Side-chain replacements in a minibinder against a Mesorhizobium HTH domain-containing protein

The target was an HTH domain-containing protein from Mesorhizobium.

Target sequence: MATKKQLERQPSYKEQVYEALATRDAYPVDELAGELGVSQATVEVRIEELQRMNVPVFCGNIEGERMYVIPCGPPSLKEFVLSLMD

Starting binder sequence: SAREEFKRIGREVLKTLGFSEEDAKETAELILKLEAKKALKIVRFIKGIAKSMENVYGKSPEGRKKAEKALRLAEELEKAAKKVIEEKESQ

Folding the sequences together gives this model.
Amino acid sequence: MATKKQLERQPSYKEQVYEALATRDAYPVDELAGELGVSQATVEVRIEELQRMNVPVFCGNIEGERMYVIPCGPPSLKEFVLSLMD
Amino acid sequence: SAREEFKRIGREVLKTLGFSEEDAKETAELILKLEAKKALKIVRFIKGIAKSMENVYGKSPEGRKKAEKALRLAEELEKAAKKVIEEKESQ
């Protein structure tokens, strides 16, 4: 559990990546990199770190675009599929 | 029927990947409402997710078995999707 002073510090890039991923159903890697102001390669390194910690961040492709998903988060795969229905 | 087979397999693969029972059931049903090309793209997306499961859980024998199950089910799901599409196009 973080102390009061630690709570006032900026989150690490790894924490920022996780927090961003938890807000969406499926997250395109280029949009995630843009939101965080870093390269796609940096995002992917941080995701690999999360995966090594057994955080369930999975990667899929749709139309050649890599997208990341966390299945246990509040956003649901259902909502992503609904967004593809015109 | 091919549609019921798709829904059964879809629920099972999504549950194996860690989605809730409700999300898995609803998502499998929604995929069948997509146009055929979009439905196949989502099924292939799920297959990619199943392939990536090894990176998360592949360190233990239990995790590797789960990842292998997910990938096998995702391949079966793609076959089931193609059957649904073929039946629809033959009408």

All structures and changes in binding described here were computed, and none was measured.

The first variant carried P61E, and its predicted binding was about the same as that of the starting design, which remained the reference for comparison. Neither proline nor glutamate at this site in the binder's fourth helix made steady contact with the target. Elsewhere, binder Lys33 reached target Met85 and binder Leu34 reached target Leu84, without evident benefit.

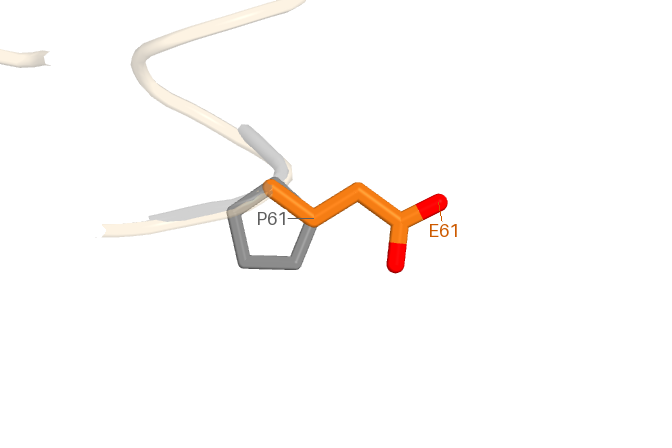
P61E, with no target residue near enough to draw; close-ups show old side chains in gray, new ones in orange and target residues in blue. Here and below, any dashes link polar atoms that lie close in one sampled model; the discussion ignores those that don't recur across predictions.

F19A/K38Y/K59T ranked lower than the reference. Binder Phe19, in a loop, had rested against target Pro71 and Leu77. Binder Lys38 had formed a salt bridge with target Asp86 and a hydrogen bond to the Leu84 backbone, while binder Lys59 only grazed target Arg52. The variant could not be placed confidently, but losing either the ring or the positive charge could explain the decline.

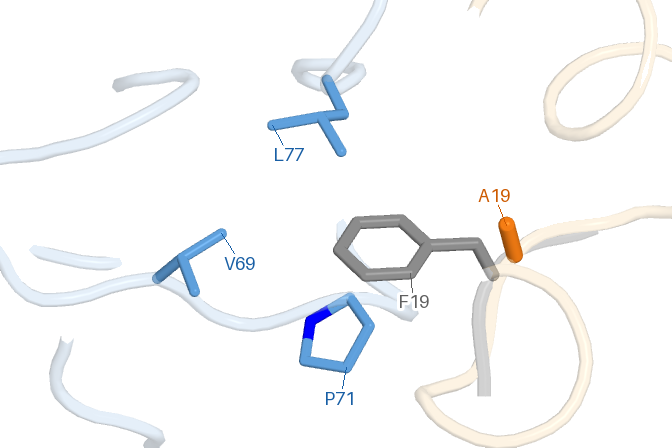
F19A, laid onto the reference pose, beside target Val69, Pro71 and Leu77.

With F45G/G48R/V56I, predicted binding was much weaker. All three sites lay in the binder's third helix, where Phe45 had covered target Gly60, Asn61, Met67 and Phe80, Gly48 had skimmed Cys59 and Gly60, and Val56 had met Gln51, Asn54 and Phe58. No reliable pose emerged. Removing the ring may have left a cavity, though crowding by arginine or isoleucine was also possible.

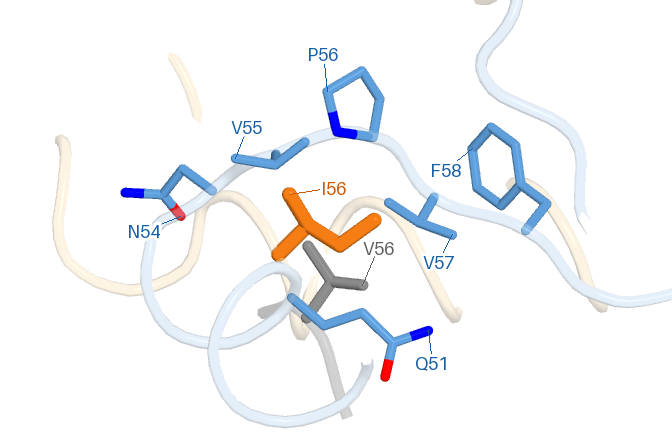
V56I near target Gln51, Asn54, Pro56 and Phe58.

T27Q ranked far lower. Thr27, in the binder's second helix, had lain against target Leu77 and hydrogen-bonded to the backbone of Lys78. The new arrangement was uncertain, but glutamine carries its polar group farther out and probably could not fit where the compact threonine had.

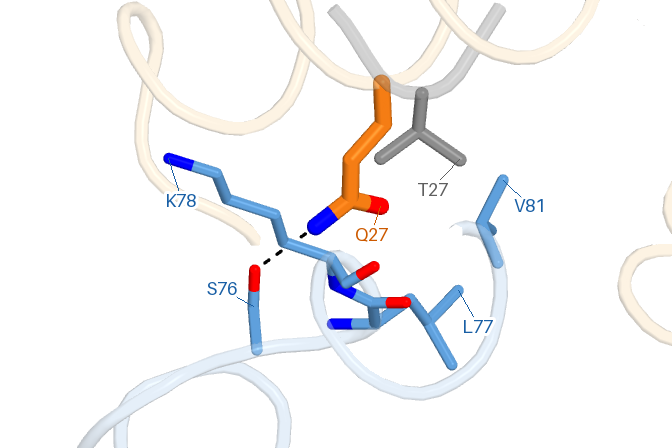
T27Q with target Ser76, Leu77, Lys78 and Val81.

Predicted binding was also much weaker with D23Y. One helical turn before Thr27, binder Asp23 had touched target Ser76 and hydrogen-bonded to the backbone of Leu77 and Lys78. The tyrosine variant had no dependable pose. Its ring was probably too bulky for a site so close to the target's main chain.

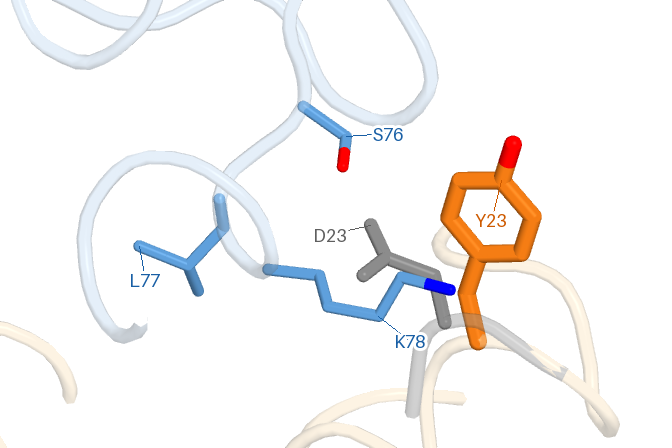
D23Y beside target Ser76, Leu77 and Lys78.

D23E ranked lower, by less than the tyrosine variant had, and its binding mode was likewise unresolved. Glutamate kept the charge of binder Asp23 but added a methylene group. This suggested that length mattered next to target Ser76, Leu77 and Lys78, and that the charge alone was not enough.

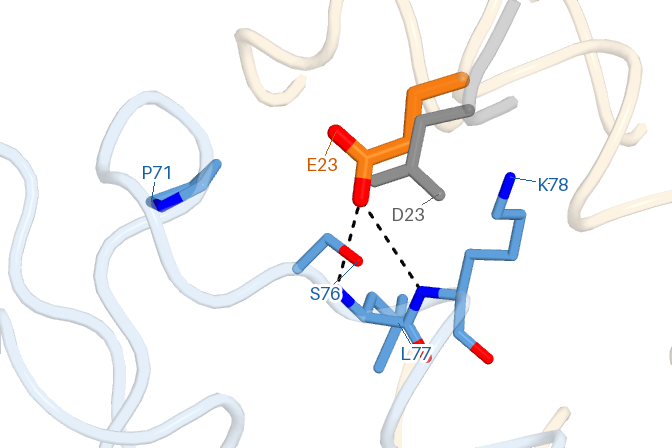
D23E among target Pro71, Ser76, Leu77 and Lys78.

The variant L17V/I42N/K59Y fell far below the reference. Binder Ile42, in the third helix, had leaned on target Leu84. Binder Leu17 had only brushed target Phe58 and Pro71, as binder Lys59 had target Arg52. Polar asparagine against a leucine was a plausible liability, but there was no trustworthy pose, and the replacements were not tested separately.

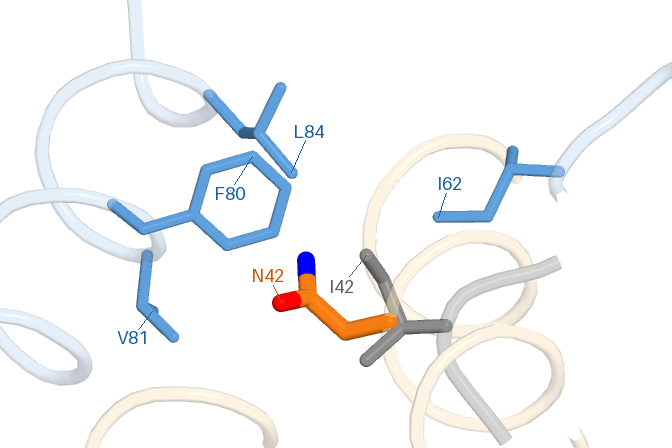
I42N facing target Ile62, Phe80, Val81 and Leu84.

F19H/E26Q/L34V gave much weaker predicted binding and no clear placement. Histidine made the binder's ring against target Pro71 and Leu77 more polar. Glutamine removed the charge with which binder Glu26 had paired with target Lys78, and valine shortened binder Leu34, a loop residue touching target Val81 and Met85. Any of these could have contributed.

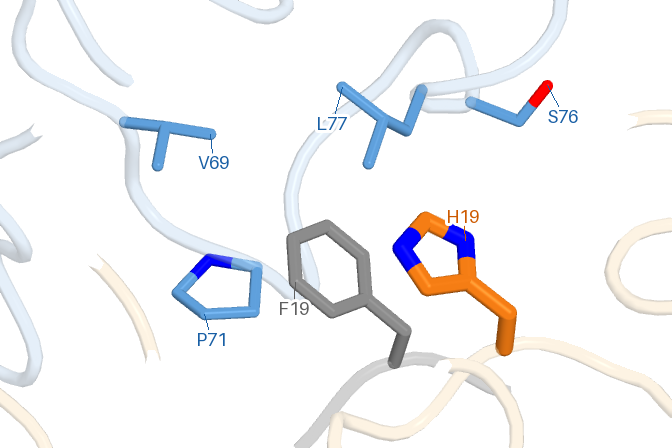
F19H near target Val69, Pro71, Ser76 and Leu77.

N55Q left the ranking essentially unchanged, and the reference was kept. Asn55, in the binder's third helix, had scarcely reached target Gln51, and glutamine made no lasting contact, as expected for a peripheral site. The contacts of binder Lys33 with target Met85 and binder Leu34 with target Leu84 appeared again.

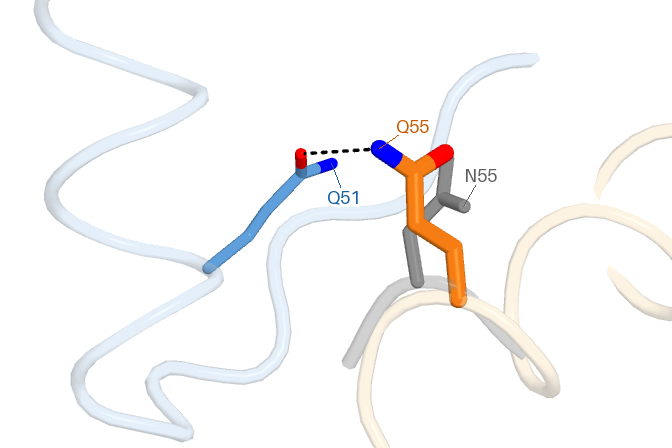
N55Q and target Gln51.

D23N made predicted binding stronger and became the new reference. Binder Asn23 still touched target Ser76, but the hydrogen bonds from positions 23 and 27 to the target backbone disappeared, as did the contact of binder Leu14 with target Leu77. Binder Phe19 now reached Ser76 too. Lys33 and Leu34 gained the same contacts seen in the neutral variants, so these were an unlikely explanation.

The contacts did not clearly account for the gain. Unlike glutamate and tyrosine, asparagine preserved aspartate's size, and its neutral amide may have been less costly to shield from water.

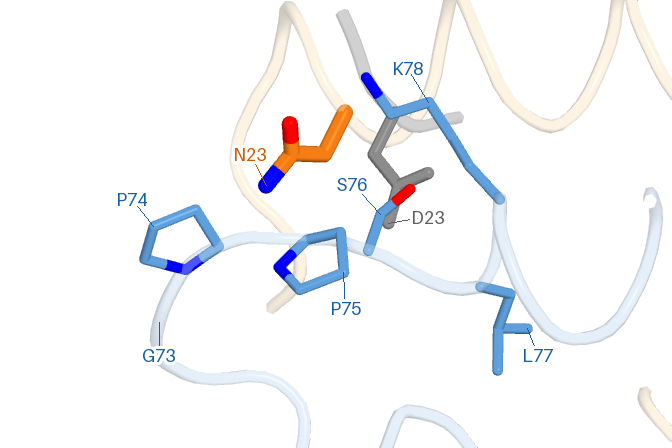
D23N beside the target stretch from Gly73 to Lys78.

Built on the D23N reference, S52W/V56T/Y57L ranked far lower. Late in the binder's third helix, Ser52 had hydrogen-bonded to the backbone of target Cys59, while Val56 and Tyr57 had both touched target Phe58. The complex could not be modelled with confidence. Tryptophan may have overfilled the serine's place, and the other replacements may have loosened the packing around Phe58.

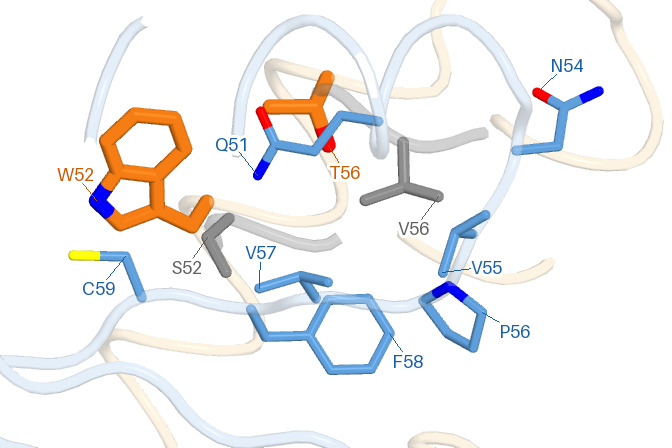
S52W and V56T, laid onto the reference pose, along target Gln51 and Asn54 to Cys59.

G18Y led to much weaker predicted binding, with no settled pose. Gly18 sat in the loop after the binder's first helix and made only glancing contact with target Pro71. Glycine permits backbone angles that are difficult for other residues, so tyrosine may have distorted the loop or collided with the target.

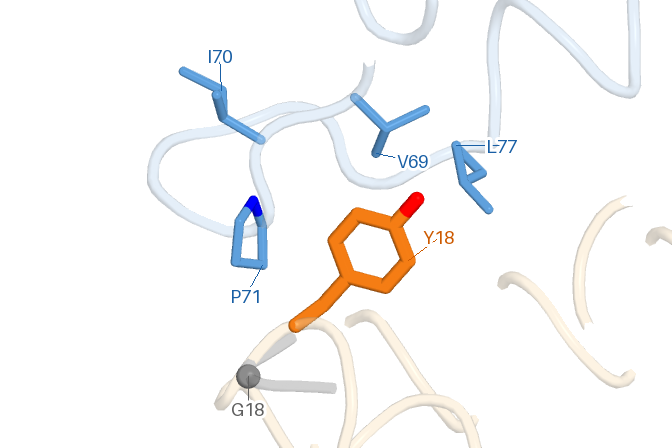
G18Y, laid onto the reference pose, near target Val69, Ile70, Pro71 and Leu77.

For L17M/E26G/F45N, the rank was far lower. Methionine replaced a binder residue with only marginal contacts, and glycine removed the salt bridge to target Lys78. Asparagine replaced the binder ring that had spanned target Gly60, Asn61, Met67, Val69 and Phe80. Loss of that nonpolar surface was a plausible cause, but the pose was uncertain and no replacement could be singled out.

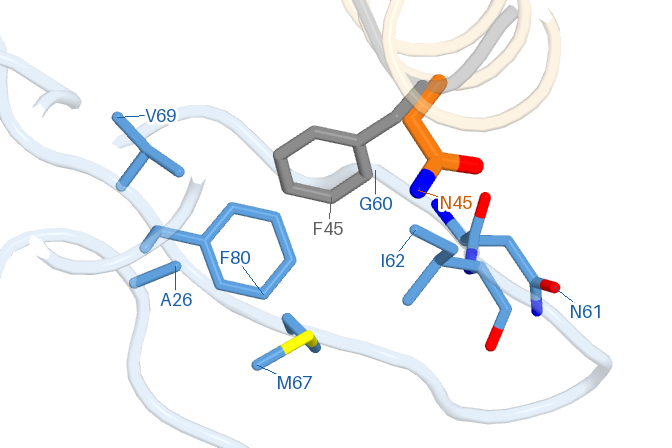
F45N, laid onto the reference pose, near target Gly60, Asn61, Met67, Val69 and Phe80.

F19W/L30Y/S52L was predicted to bind much more weakly. Binder Phe19 had nestled among target Val69, Pro71, Ser76 and Leu77, binder Leu30 against Lys78, Val81 and Leu82, and binder Ser52 against Cys59. Each replacement added bulk at an occupied site, and leucine also lacked serine's hydrogen-bonding hydroxyl. Crowding seemed likely, though no firm pose was available to show it.

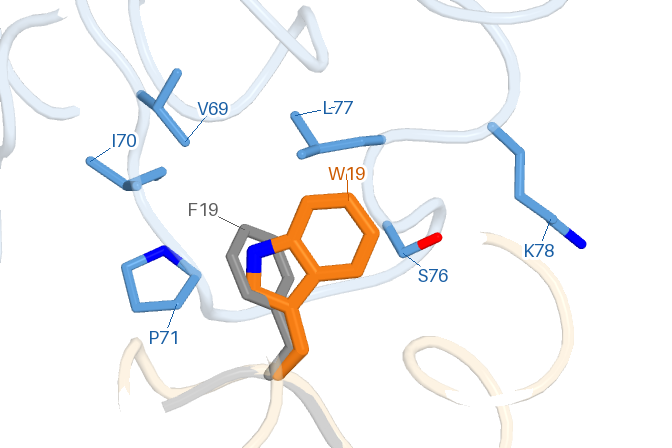
F19W, laid onto the reference pose, near target Val69, Pro71, Ser76 and Leu77.

R44K/I49L/K51E was predicted to bind much more strongly, and it became the reference with D23N retained. In the binder's third helix, Leu49 kept isoleucine's contacts with target Phe58 and Val69 and also pressed against Cys59. Binder Val56 gained target Pro56, while binder Leu30 lost target Val81. Positions 44 and 51 had no steady target contact before or after.

Leucine, which branches farther from the backbone than isoleucine, may have fitted the target's strands better. The other replacements could have acted through helix stability or overall charge, however, so the credit belonged to the set.

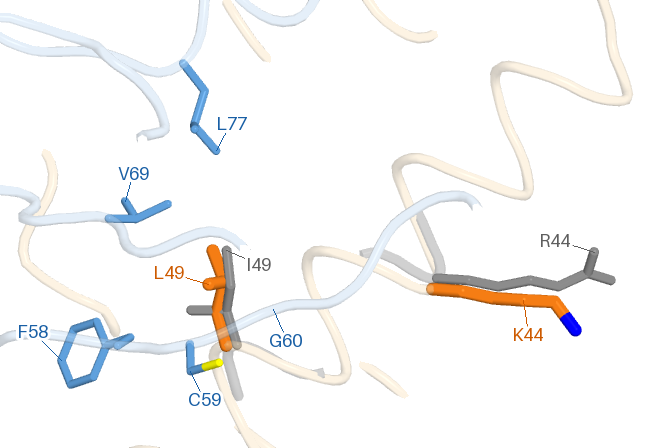
I49L and R44K, with target Phe58, Cys59, Gly60, Val69 and Leu77.

F45W ranked far below this new reference. Binder Trp45 kept phenylalanine's contacts, added target Ala26 and Leu77, and hydrogen-bonded to the Met67 backbone. Binder Phe19 exchanged target Ser76 for Val69, binder Leu30 regained Val81, and binder Ser52 lost its packing against Cys59. The added contacts did not explain the decline, but the shifts suggested that the larger ring had disturbed the surrounding fit.

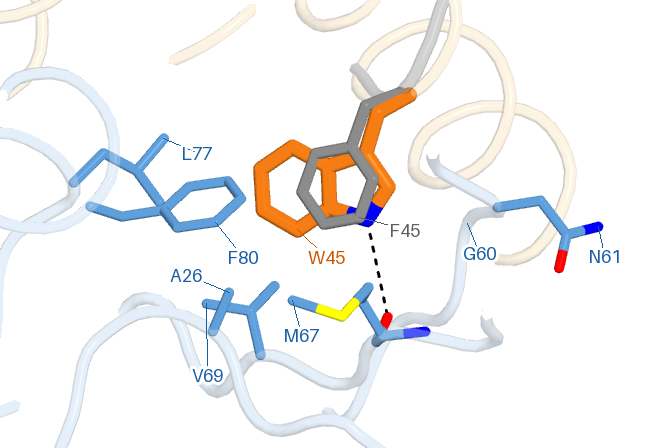
F45W among target Ala26, Gly60, Asn61, Met67, Val69, Leu77 and Phe80.

Much weaker predicted binding followed F19L/L30I/Y57F. Binder Leu19 kept target Pro71 but lost Ser76 and Leu77. Binder Ile30 added target Val81 and Met85, and binder Phe57 still touched target Phe58. The binder's second helix changed partners: Asn23 left Ser76, Thr27 moved from Leu77 to Val81, and Ile31 left Val81. Binder Phe45 and Leu49 now reached Leu77. The smaller residue at 19 or the new branching at 30 may have unsettled this region.

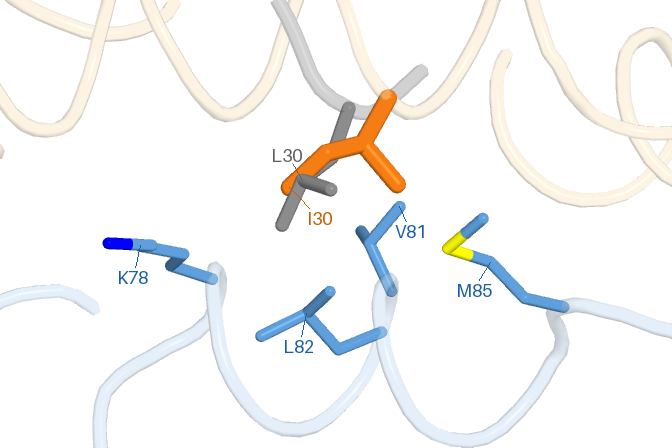
L30I against target Lys78, Val81, Leu82 and Met85.

L49H dropped far down the ranking and yielded no convincing pose. Binder Leu49 had sat against target Phe58, Cys59 and Val69, a largely nonpolar surface that had accommodated isoleucine too. Histidine's rigid, polar ring probably matched it poorly and may have lacked hydrogen-bond partners.

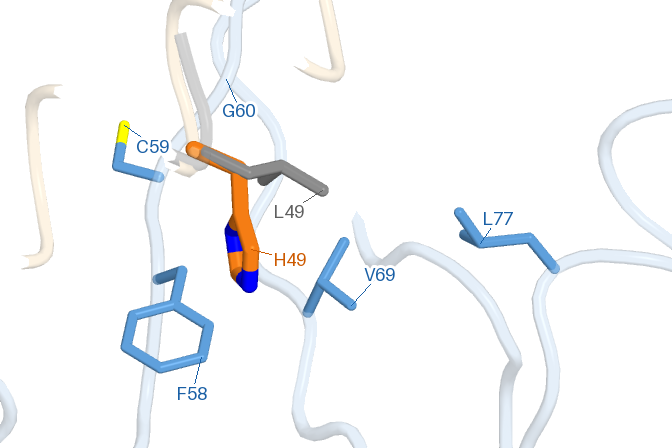
L49H, laid onto the reference pose, near target Phe58, Cys59, Gly60, Val69 and Leu77.

With E26D, predicted binding hardly changed, and the replacement was not carried forward. Binder Asp26 preserved the packing and salt bridge with target Lys78, whose flexible side chain could presumably accommodate either acid. Binder Thr27 lost target Leu77, and binder Lys38 lost its salt bridge with target Asp86, at no apparent net cost.

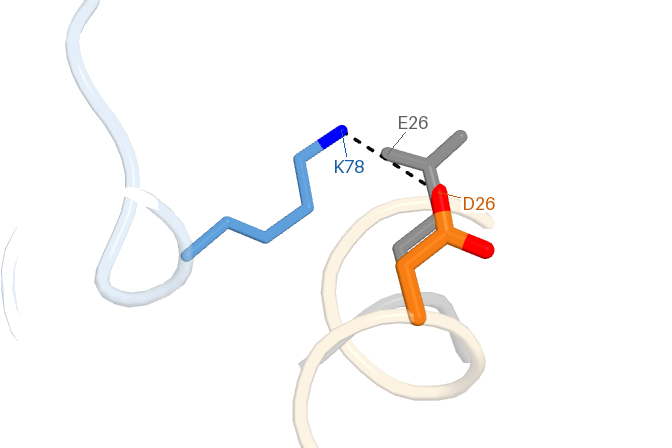
E26D and target Lys78.

The best design overall carried D23N/R44K/I49L/K51E. It ranked far higher than the starting design and had a confidently modelled interface.

Final binder sequence: SAREEFKRIGREVLKTLGFSEENAKETAELILKLEAKKALKIVKFIKGLAESMENVYGKSPEGRKKAEKALRLAEELEKAAKKVIEEKESQ

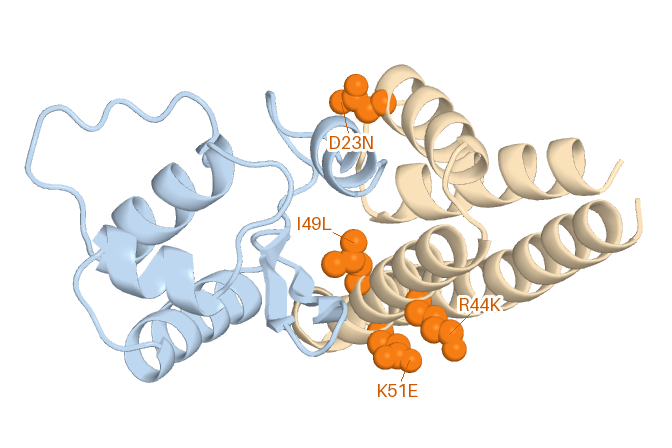
The final complex, with the target in pale blue, the binder in pale orange and side chains that differ from the start as orange spheres.

Against this target, the predictions favored closely fitted nonpolar side chains on two neighboring surfaces. On the target's strands around Phe58, Cys59, Met67 and Val69, they favored phenylalanine at binder position 45 and an aliphatic residue at 49, with leucine in the best design. Binder Ser52 hydrogen-bonded to the Cys59 backbone, and Met53, Val56 and Tyr57 gathered around Phe58. The target stretch from Pro71 to Met85 was covered by binder Phe19, Leu30, Ile31, Leu34 and Ile42, although these were never varied singly.

Near target Ser76 and Leu77, the predictions favored compact polar residues, with asparagine at binder position 23 and threonine at 27. Either acid served at 26 opposite target Lys78. Binder Lys38 and Lys41 paired with target Asp86 and Glu63, though the Asp86 bridge appeared dispensable. The predictions argued against longer side chains at 23 and 27, tyrosine in place of Gly18, tryptophan at 45 and histidine at 49. Matching the size and polarity of each site appeared to matter more than adding contacts.